A surface made largely of loops, with positive charges set among aromatic rings and oily side chains, poses an awkward chemical problem. A binder has to cover the oily parts while giving a partner to any polar group it takes out of water. The site here is such a surface, on the UPF0310 protein DCC85_03940 from Bacillales, and the design is a 70-residue minibinder. Every structure and binding outcome below comes from computation, with nothing measured.

The target sequence: MIPSEKIQQTRYWIGVVSASHVKRGVQGGFAQLCHGKAAPLRRMKPGDWLIYYSPRTDLLKGEPLQAFTAIGQVEDDRVYEYPMSESFVPFRRNIRYLPCREVKIAVLLDELNLTRGKRSWGYAFRYGQVEIEEEDFLTIARSMLGDTVIPVK

The starting binder: LYEELKEIIINADKKDFKSLKKFLKKMEKQELKKIENSDDSSEEKDKKINRVYDDFHDLTSLLYYKFQYQ

The two are predicted to dock like this:
């Protein structure tokens, strides 16, 4: 019998990454979070959902963006090293991304439990990964995916 | 200030990583205090405060990118 604990407790995550790095992850079907560390990826389980929040369009040459830029589901349980150079071997995890539209966080600030009524809502995104409530996930996902909402669980 | 801190990080040496990380946290705190003490409206303060959080997250990311296992 498959352990039901993993299946019954879907968790929802926001990763904080520039939009250009999000695009690379979407193209390659992977997530790389928190400067390539393994622990943030290991916190997520297959079937969990990941939404990217992008403060800027690019790390070096970017402009302010402040938008949700991608949405996907953790595909499997592998957290693997990916050598990008001799001195940089970040960890990655496979994500099944959905086609979506980019949504400025400003249009959702009064609707998210994470942000409504908070003066300093950006504090939640100061680290590269944050867990969110199902209600907030559904609100963001509805905006990014349109009227058809993906069933959770 | 963002562009000035960005230039400092770009020109920094690996040995400066820990001190720069600490410096960025100090500068973020100072910027938030300046905004809080300003004559700006409450709405303007909120906008600026949240920009500061985003900017310093990106500066920290740049710092890590610069020194990715050099």
């Amino acid at each position: 019998m498959i352990p039901s604990e993993k299946i019954q407790q879907t968790r929802y995550w926001i990763g904080v990454v520039s939009a250009s790095h999000v695009k690379r992850g979407v193209q390659g079907g992977f997530a790389q979070l928190c400067h390539g560390k393994a622990a943030p990826l290991r916190r997520m389980k297959p079937g969990d959902w990941l939404i990217y929040y992008s403060p800027r369009t690019d790390l070096l040459k970017g402009e302010p963006l402040q938008a949700f830029t991608a949405i996907g589901q953790v595909e499997d349980d592998r957290v693997y090293e990916y050598p990008m150079s001799e001195s940089f071997v970040p960890f990655r995890r496979n994500i099944r991304y959905l086609p979506c539209r980019e949504v400025k966080i400003a249009v959702l600030l009064d609707e998210l439990n994470l942000t409504r009524g908070k003066r300093s809502w950006g504090y939640a995104f100061r680290y590269g990964q944050v867990e969110i409530e199902e209600e907030d996930f559904l609100t963001i996902a509805r905006s990014m995916l349109g009227d058809t909402v993906i069933p959770v669980k | 200030l963002y562009e000035e801190l960005k230039e400092i990080i770009i020109n920094a040496d690996k040995k400066d990583f820990k001190s720069l990380k600490k410096f960025l946290k100090k500068m973020e705190k100072q910027e938030l205090k300046k905004i809080e003490n300003s004559d700006d409206s409450s709405e303007e303060k909120d906008k600026k405060i949240n920009r500061v959080y985003d900017d310093f997250h990106d500066l920290t990311s740049l710092l890590y990118y610069k020194f990715q296992y050099q």

Each variant is built on and compared with the best design so far, called the reference. Edits are always to the binder.

Problem: What happens when histidine 57, in the binder's third helix, is changed to phenylalanine?

Solution: The edit is predicted to stabilize the complex. The starting design has no reliably modelled position on the target, so there are no old contacts to compare. Phe57 settles against the target's Val16 and Gly128, where a nonpolar ring plausibly suits the surface better than a polar one. This variant becomes the reference.

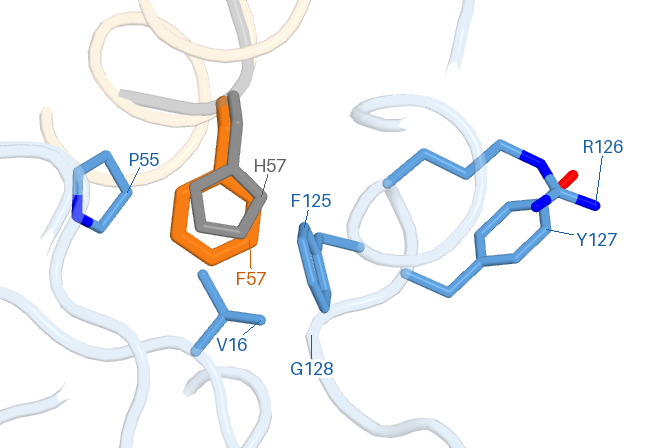
Histidine 57 to phenylalanine near the target's Val16 and Gly128, with the old side chain gray, the new one orange and target residues blue. Here and below, any dashes link polar atoms that lie close in one sampled model; the text follows the consensus of the predictions, so the two can differ.

Problem: In the binder's C-terminal tail, how does tyrosine 69 to methionine fare?

Solution: It gives a better predicted binder, and Met69 is kept. The tyrosine only grazes the target's Phe88, whereas methionine rests against it, perhaps because a flexible chain adapts more easily to the ring. Elsewhere, the binder's Tyr2 gains packing and a hydrogen bond with the target's Arg56, which may also contribute.

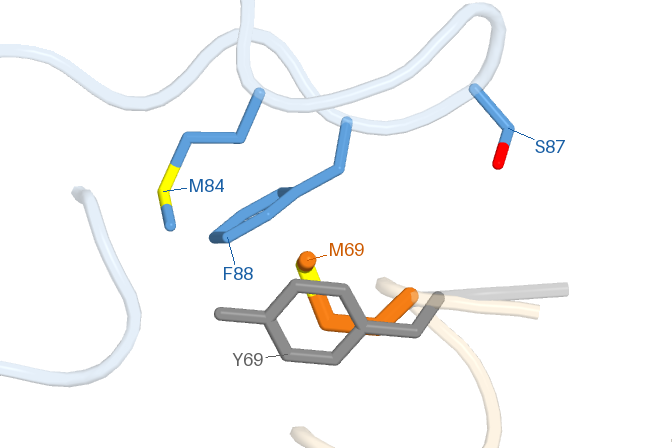
Tyrosine 69 to methionine, with the target's Met84, Ser87 and Phe88.

Problem: What does tyrosine 64 to threonine do in the third helix?

Solution: It is predicted to destabilize the complex, so Tyr64 stays. Both residues contact the target's His35, but threonine presumably covers that ring less well than a broad aromatic does. The binder's Lys45 also ends up near the target's Arg119, bringing like charges together.

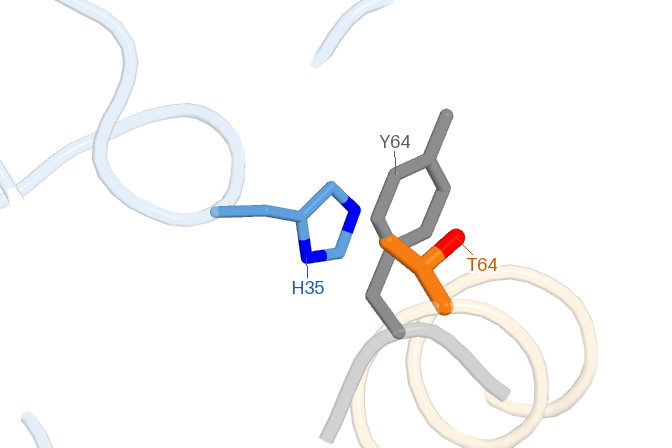
Tyrosine 64 to threonine beside the target's His35.

Problem: On the same helix, what comes of aspartate 58 to serine?

Solution: The variant is a far better predicted binder and takes over as the reference. Aspartate forms a salt bridge with the target's Arg56; serine gives this up and keeps the packing. Meanwhile the binder's first helix engages more fully, with Tyr2 hydrogen bonding to the backbone of the target's Leu59, and Lys6 and Ile10 leaning on the target's Leu60. Charged groups are costly to strip of water, so a neutral residue may let this region close up, repaying the lost salt bridge.

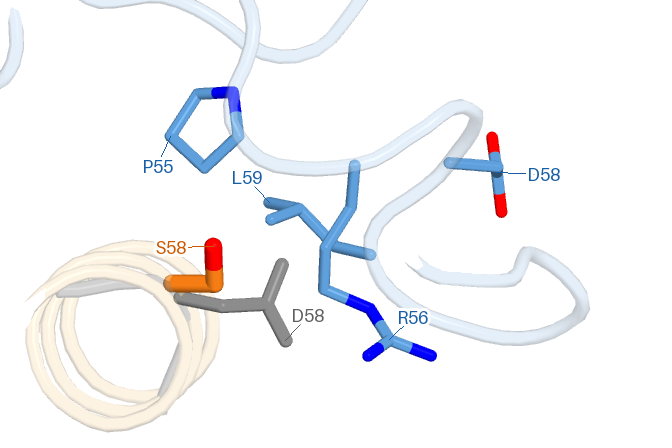
Aspartate 58 to serine, with the target's Pro55, Arg56 and Leu59.

Problem: How does the complex respond to aspartate 54 to glutamate, a helical turn earlier?

Solution: The edit is predicted to destabilize it severely and is dropped. Like aspartate, glutamate hydrogen bonds to the target's Tyr53 and Gln66 and lies against its Tyr53 and Pro55, even adding packing on Gln66. But the binder's Arg51 leaves the target's Pro64, and the binder's Asp55 loses its salt bridge to the target's Arg56. The extra methylene may force the helix to shift to keep those hydrogen bonds.

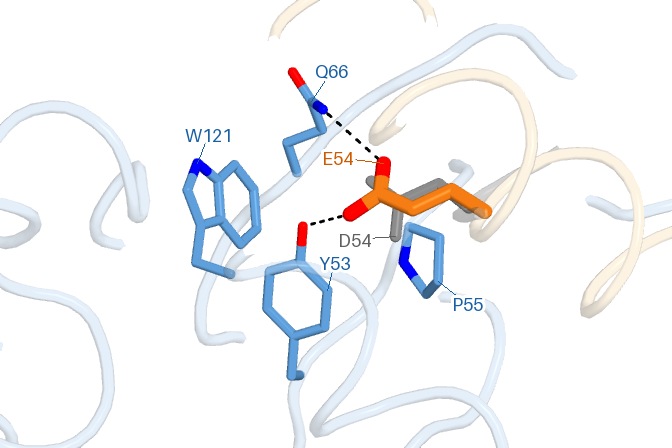
Aspartate 54 to glutamate among the target's Tyr53, Pro55 and Gln66.

Problem: What about two third-helix edits together, aspartate 46 to glutamate and serine 58 to glutamine?

Solution: Predicted binding is about the same, and neither is kept. Glu46 retains the contact with the target's Arg119 and adds packing and a hydrogen bond with its Trp121. Gln58 spreads from the target's Arg56 to Ser18, Pro55 and Leu59, and hydrogen bonds to the Arg56 backbone. Against that, the binder's Tyr2 loses its hydrogen bond to Arg56, and the binder's Lys45 approaches Arg119. Gains and losses may cancel, though the edits cannot be judged separately.

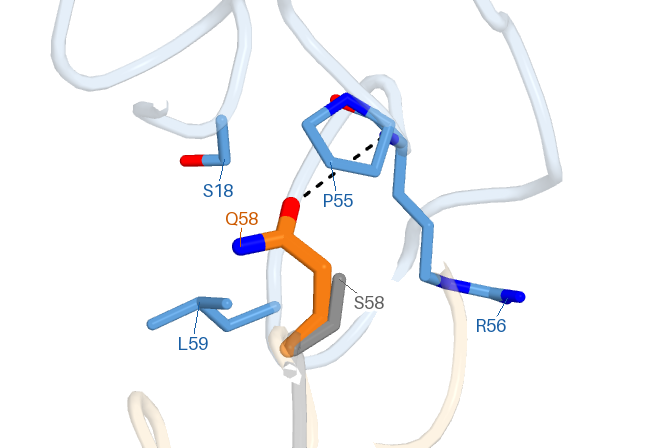
Serine 58 to glutamine, with the target's Ser18, Pro55, Arg56 and Leu59.

Problem: Does threonine 60 to isoleucine, also in the third helix, make a difference?

Solution: The predicted stability of the complex is essentially unchanged, and Thr60 remains. Either side chain only brushes the target's His35, so trading a hydroxyl for more hydrocarbon probably buries little new surface.

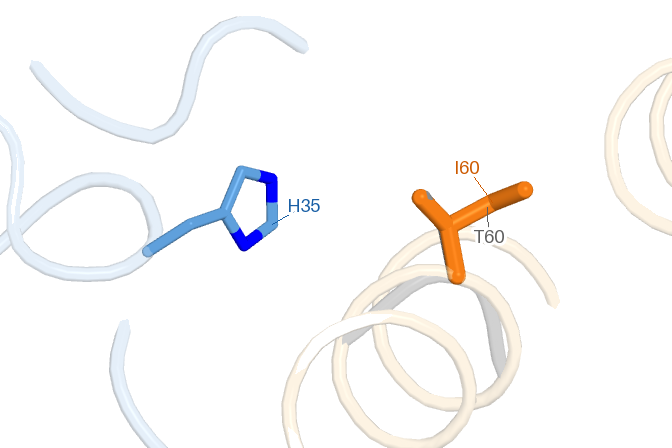
Threonine 60 to isoleucine near the target's His35.

Problem: Back in the tail, what is the effect of glutamine 68 to lysine?

Solution: The result is a poorer predicted binder, which is set aside. Gln68 hydrogen bonds to the backbone of the target's His35, uses its own backbone to bond to the target's Ser87, and lies against the target's Phe88. Lysine loses the hydrogen bonds and makes only glancing contact with Ser87 and Phe88, suggesting that the glutamine helps pin the tail down.

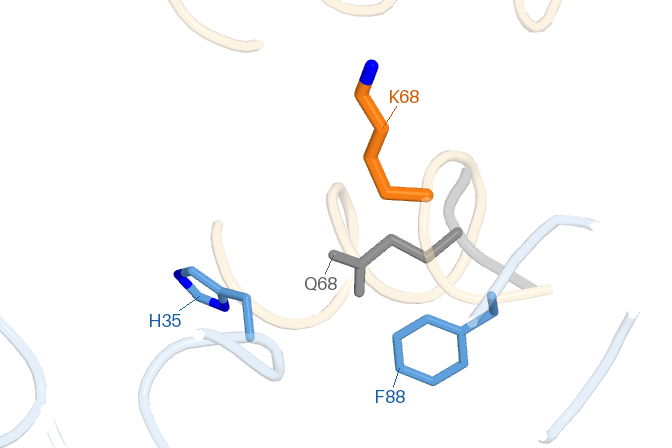
Glutamine 68 to lysine, with the target's His35 and Phe88.

Problem: And how does glutamine 68 to tryptophan compare with the reference?

Solution: This edit, too, is predicted to destabilize the complex, and Gln68 stays. The large ring does rest on the target's Ser87 and Phe88, but glutamine's hydrogen bonds are again missing. Bulk appears to be no substitute for them.

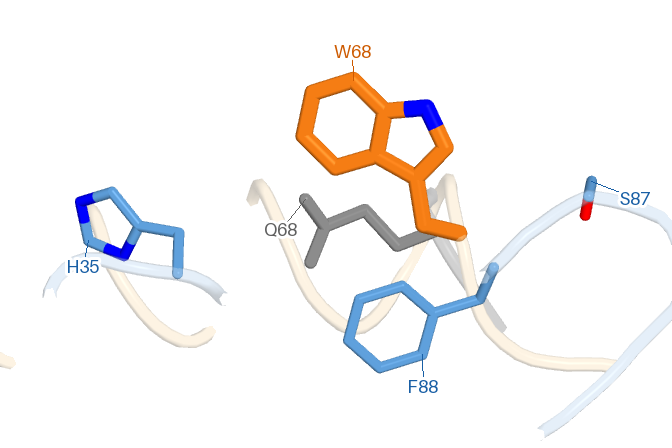
Glutamine 68 to tryptophan, with the target's His35, Ser87 and Phe88.

Problem: What follows from tyrosine 53 to valine in the binder's third helix?

Solution: A much poorer predicted binder follows, and the edit is discarded. The tyrosine lies across the target's Ser120, Gly122 and Tyr123, while valine touches Tyr123 and Arg126. The binder's Leu32 and Ile49 also come against the target's Tyr123, and the binder's Asn50 loses its hydrogen bond to the backbone of the target's Arg119. Glycine leaves room for a flat ring to lie close, and without that ring this region seems to settle differently.

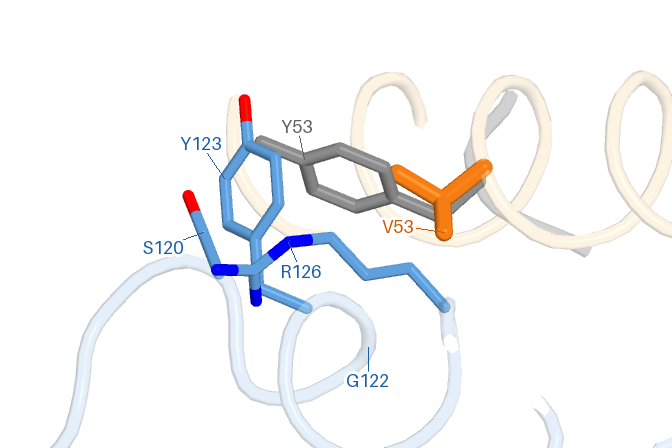
The binder's tyrosine 53 to valine, with the target's Ser120, Gly122, Tyr123 and Arg126.

Problem: In the first helix, what does lysine 6 to arginine change?

Solution: It leaves predicted binding about level and is not adopted. Both long, positive side chains rest on the target's Leu60 and hydrogen bond to its backbone, so they seem interchangeable. A new contact between the binder's Met69 and the target's Ser85 brings no evident benefit.

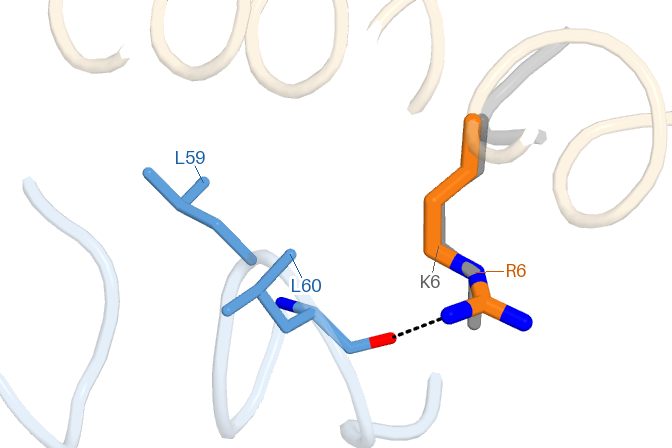
Lysine 6 to arginine beside the target's Leu59 and Leu60.

Problem: How does asparagine 50 to tyrosine play out in the third helix?

Solution: It is predicted to destabilize the complex, so Asn50 is retained. Asparagine's small amide hydrogen bonds to the target's backbone at Arg119, Trp121 and Gly122, while nestling against Ser120 and Trp121. Tyrosine instead bonds to the target's Tyr53 and touches its Tyr53, Gln66, Ile105 and Trp121. That wider reach apparently cannot make up for abandoning the backbone groups.

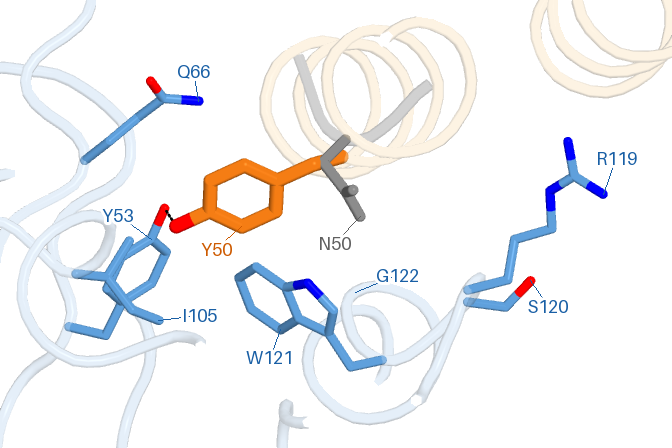
Asparagine 50 to tyrosine, with the target's Tyr53, Gln66, Ile105 and Arg119 through Gly122.

Problem: What if phenylalanine 57 to leucine, in the third helix, is paired with glutamine 68 to serine in the tail?

Solution: The pair makes a poorer predicted binder and is left behind. Phe57 in the reference spans the target's Val16, Arg126 and Gly128; leucine keeps Val16 but exchanges the others for Phe125. Ser68 still touches the target's Phe88 but lacks glutamine's hydrogen bonds. Either edit, or both, could be responsible.

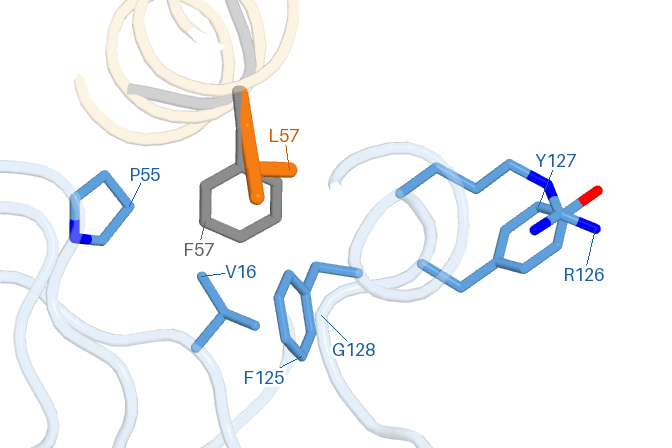
Phenylalanine 57 to leucine, with the target's Val16, Phe125, Arg126 and Gly128.

Problem: Returning to the middle of the third helix, what does aspartate 54 to leucine do?

Solution: It is predicted to destabilize the complex sharply, and the reference stands. Leucine resembles aspartate in shape and touches the target's Pro55 and Gln66, but it cannot hydrogen bond to the target's Tyr53 or Gln66, probably leaving them poorly satisfied. The binder's Phe57 picks up Pro55, while its Lys6, Arg51 and Asp55 lose their holds on the target's Leu60, Pro64 and Arg56, respectively.

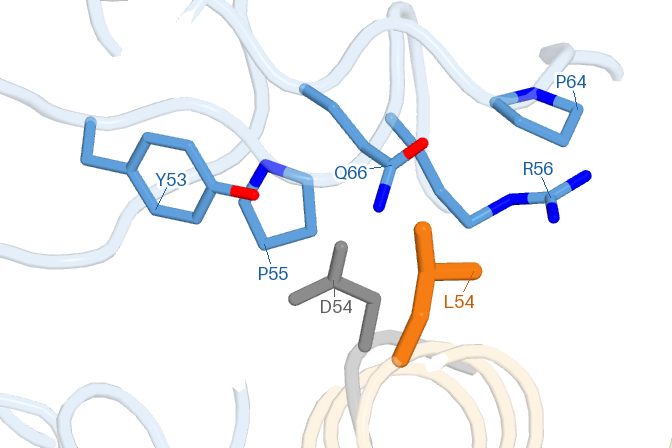
Aspartate 54 to leucine, with the target's Tyr53, Pro55, Arg56, Pro64 and Gln66.

Problem: At the same position, what about aspartate 54 to threonine?

Solution: This is also a far poorer predicted binder, so Asp54 stays. Threonine keeps the packing on the target's Pro55 and the hydrogen bond to its Gln66, but loses the target's Tyr53. New contacts from the binder's Ile49 to the target's Ser120, and from Phe57 to Pro55, do not compensate. Taken together, the substitutions suggest that this spot needs both aspartate's carboxylate and its short reach.

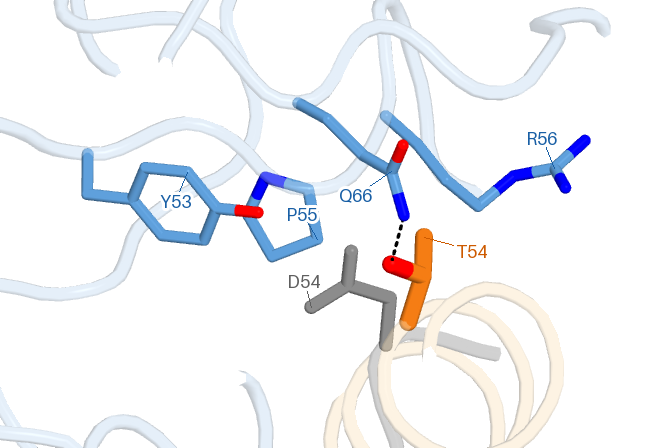
Aspartate 54 to threonine, with the target's Tyr53, Pro55 and Gln66.

Problem: What is the combined effect of lysine 6 to alanine, in the first helix, and serine 61 to alanine, in the third?

Solution: Together they are predicted to stabilize the complex, and both enter the reference. Ala6 gives up lysine's hydrogen bond and most of its contact with the target's Leu60. Ala61, like serine, sits against the target's Leu59. The tail rearranges: the binder's Gln70 gains the backbone of the target's Gly36 and the ring of its Phe88, while Gln68 lets go of the His35 backbone and Met69 draws back from Phe88. The binder's Tyr2 also loses its hydrogen bond to the target's Arg56.

These contacts do not clearly explain the gain. Alanine favors helices, and a methyl group may suit Leu59 better than a hydroxyl, but neither edit can be credited alone.

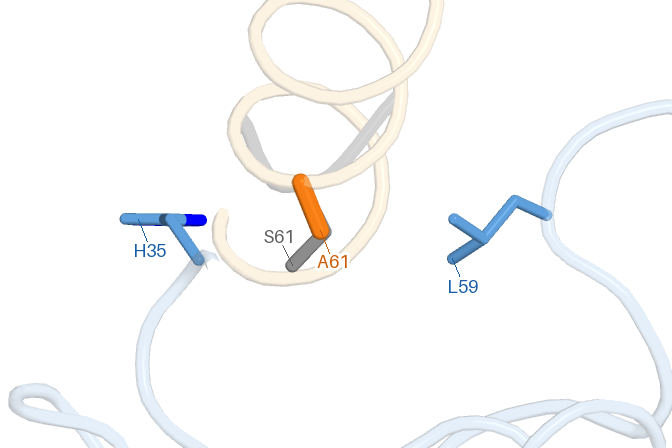
Serine 61 to alanine, with the target's His35 and Leu59.

Problem: Near the end of the third helix, how does tyrosine 65 to aspartate fare?

Solution: It has little effect on predicted binding, and Tyr65 is kept. Packing against the target's His21 gives way to a hydrogen bond with it, and the binder's Arg51 gains a hydrogen bond to the target's Gln66. Histidine is both aromatic and polar, which may be why either partner serves.

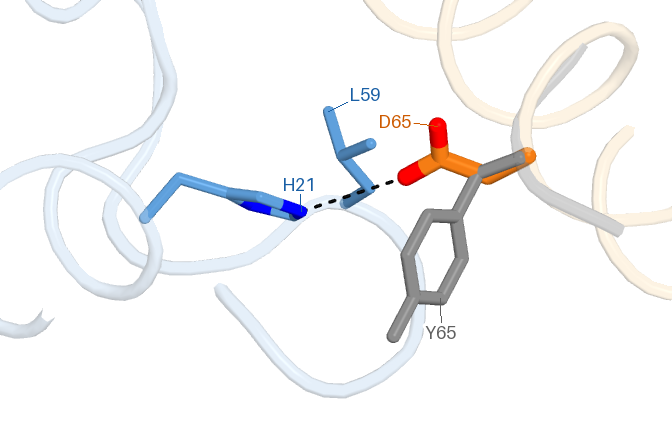
Tyrosine 65 to aspartate, with the target's His21 and Leu59.

Problem: What happens to the tail with both glutamine 68 to lysine and methionine 69 to tyrosine?

Solution: The combination is predicted to destabilize the complex and is not retained. Gln68 in this reference hydrogen bonds to the target's Ser85 and Ser87, whereas lysine keeps only the packing on Phe88. Tyr69 lies against the target's Met84 and Phe88, improving on methionine's faint contacts, but the binder's Gln70 loses Gly36 and Phe88, and its Tyr65 leaves the target's His21. The outcome agrees with the earlier single edits at both positions, though their shares here are unknown.

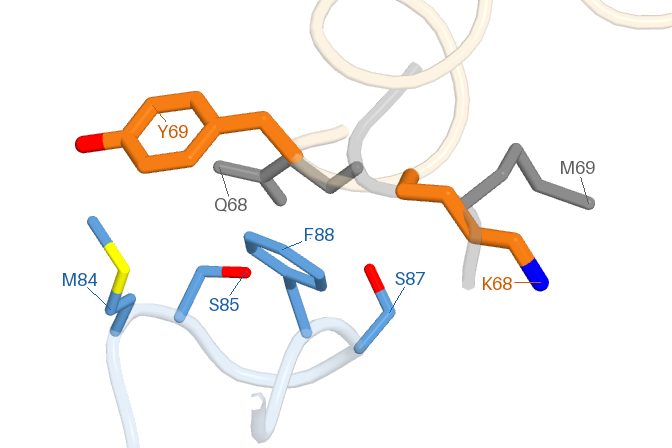
Glutamine 68 to lysine and methionine 69 to tyrosine, with the target's Met84, Ser85, Ser87 and Phe88.

Problem: In the third helix, what comes of phenylalanine 57 to glutamine along with leucine 62 to tyrosine?

Solution: This variant is a poorer predicted binder, so the reference holds. Gln57 touches the target's Val16 but no longer Arg126 or Gly128, while Tyr62 contacts the target's Leu59 and Leu60 as leucine does. The binder's Tyr53 slips off the target's Ser120 and its Ala61 off Leu59, although its Tyr2 regains a hydrogen bond to Arg56 and its Tyr65 reaches Leu59. Losing the ring at 57 is a plausible cause, but the tyrosine may share the blame.

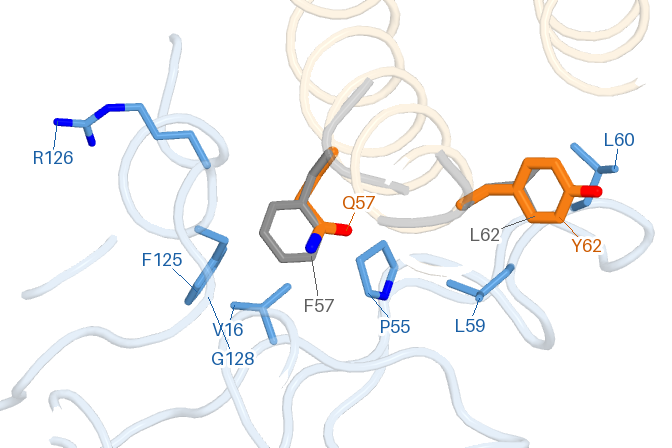
Phenylalanine 57 to glutamine and leucine 62 to tyrosine, with the target's Val16, Leu59, Leu60, Arg126 and Gly128.

The best design overall carries histidine 57 to phenylalanine, tyrosine 69 to methionine, aspartate 58 to serine, lysine 6 to alanine and serine 61 to alanine. It is a far better predicted binder than the start, with a confidently modelled interface.

Its sequence: LYEELAEIIINADKKDFKSLKKFLKKMEKQELKKIENSDDSSEEKDKKINRVYDDFFSLTALLYYKFQMQ

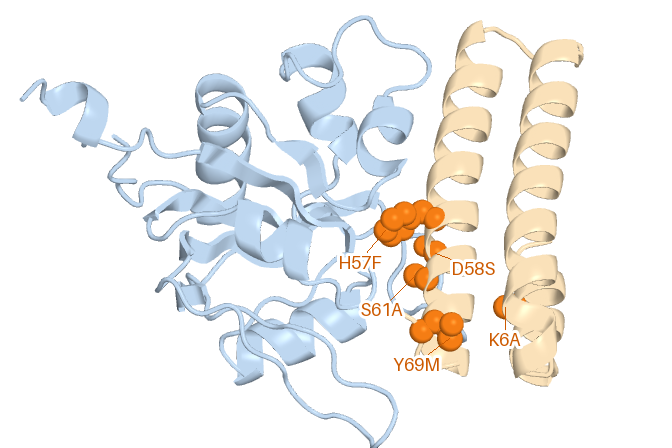
The final complex, with the target pale blue, the binder pale orange and side chains that differ from the start as orange spheres.

For this target, the predictions favor a binder whose third helix carries most of the interface, using short polar side chains beside aromatic rings. The short ones are Asp54, bonded to the target's Tyr53 and Gln66, and Asn50, bonded to the backbone around the target's Trp121. The rings are the binder's Tyr53 over the target's Ser120, Gly122 and Tyr123, Phe57 against its Val16 and Gly128, and Tyr64 against its His35. Position 58 does better neutral than acidic, even beside the target's Arg56. The target's Leu59 and Leu60 are met by the binder's nonpolar Ile10, Ala61 and Leu62, and the tail is best served by a hydrogen-bonding glutamine at 68, with methionine preferred to tyrosine at 69.

The binder's positions 6, 60 and 65 appear more forgiving. The predictions argue against lengthening Asp54 or removing its carboxylate, shrinking the rings at binder positions 53 and 64, and trading the hydrogen bonds of Asn50 or Gln68 for bulk.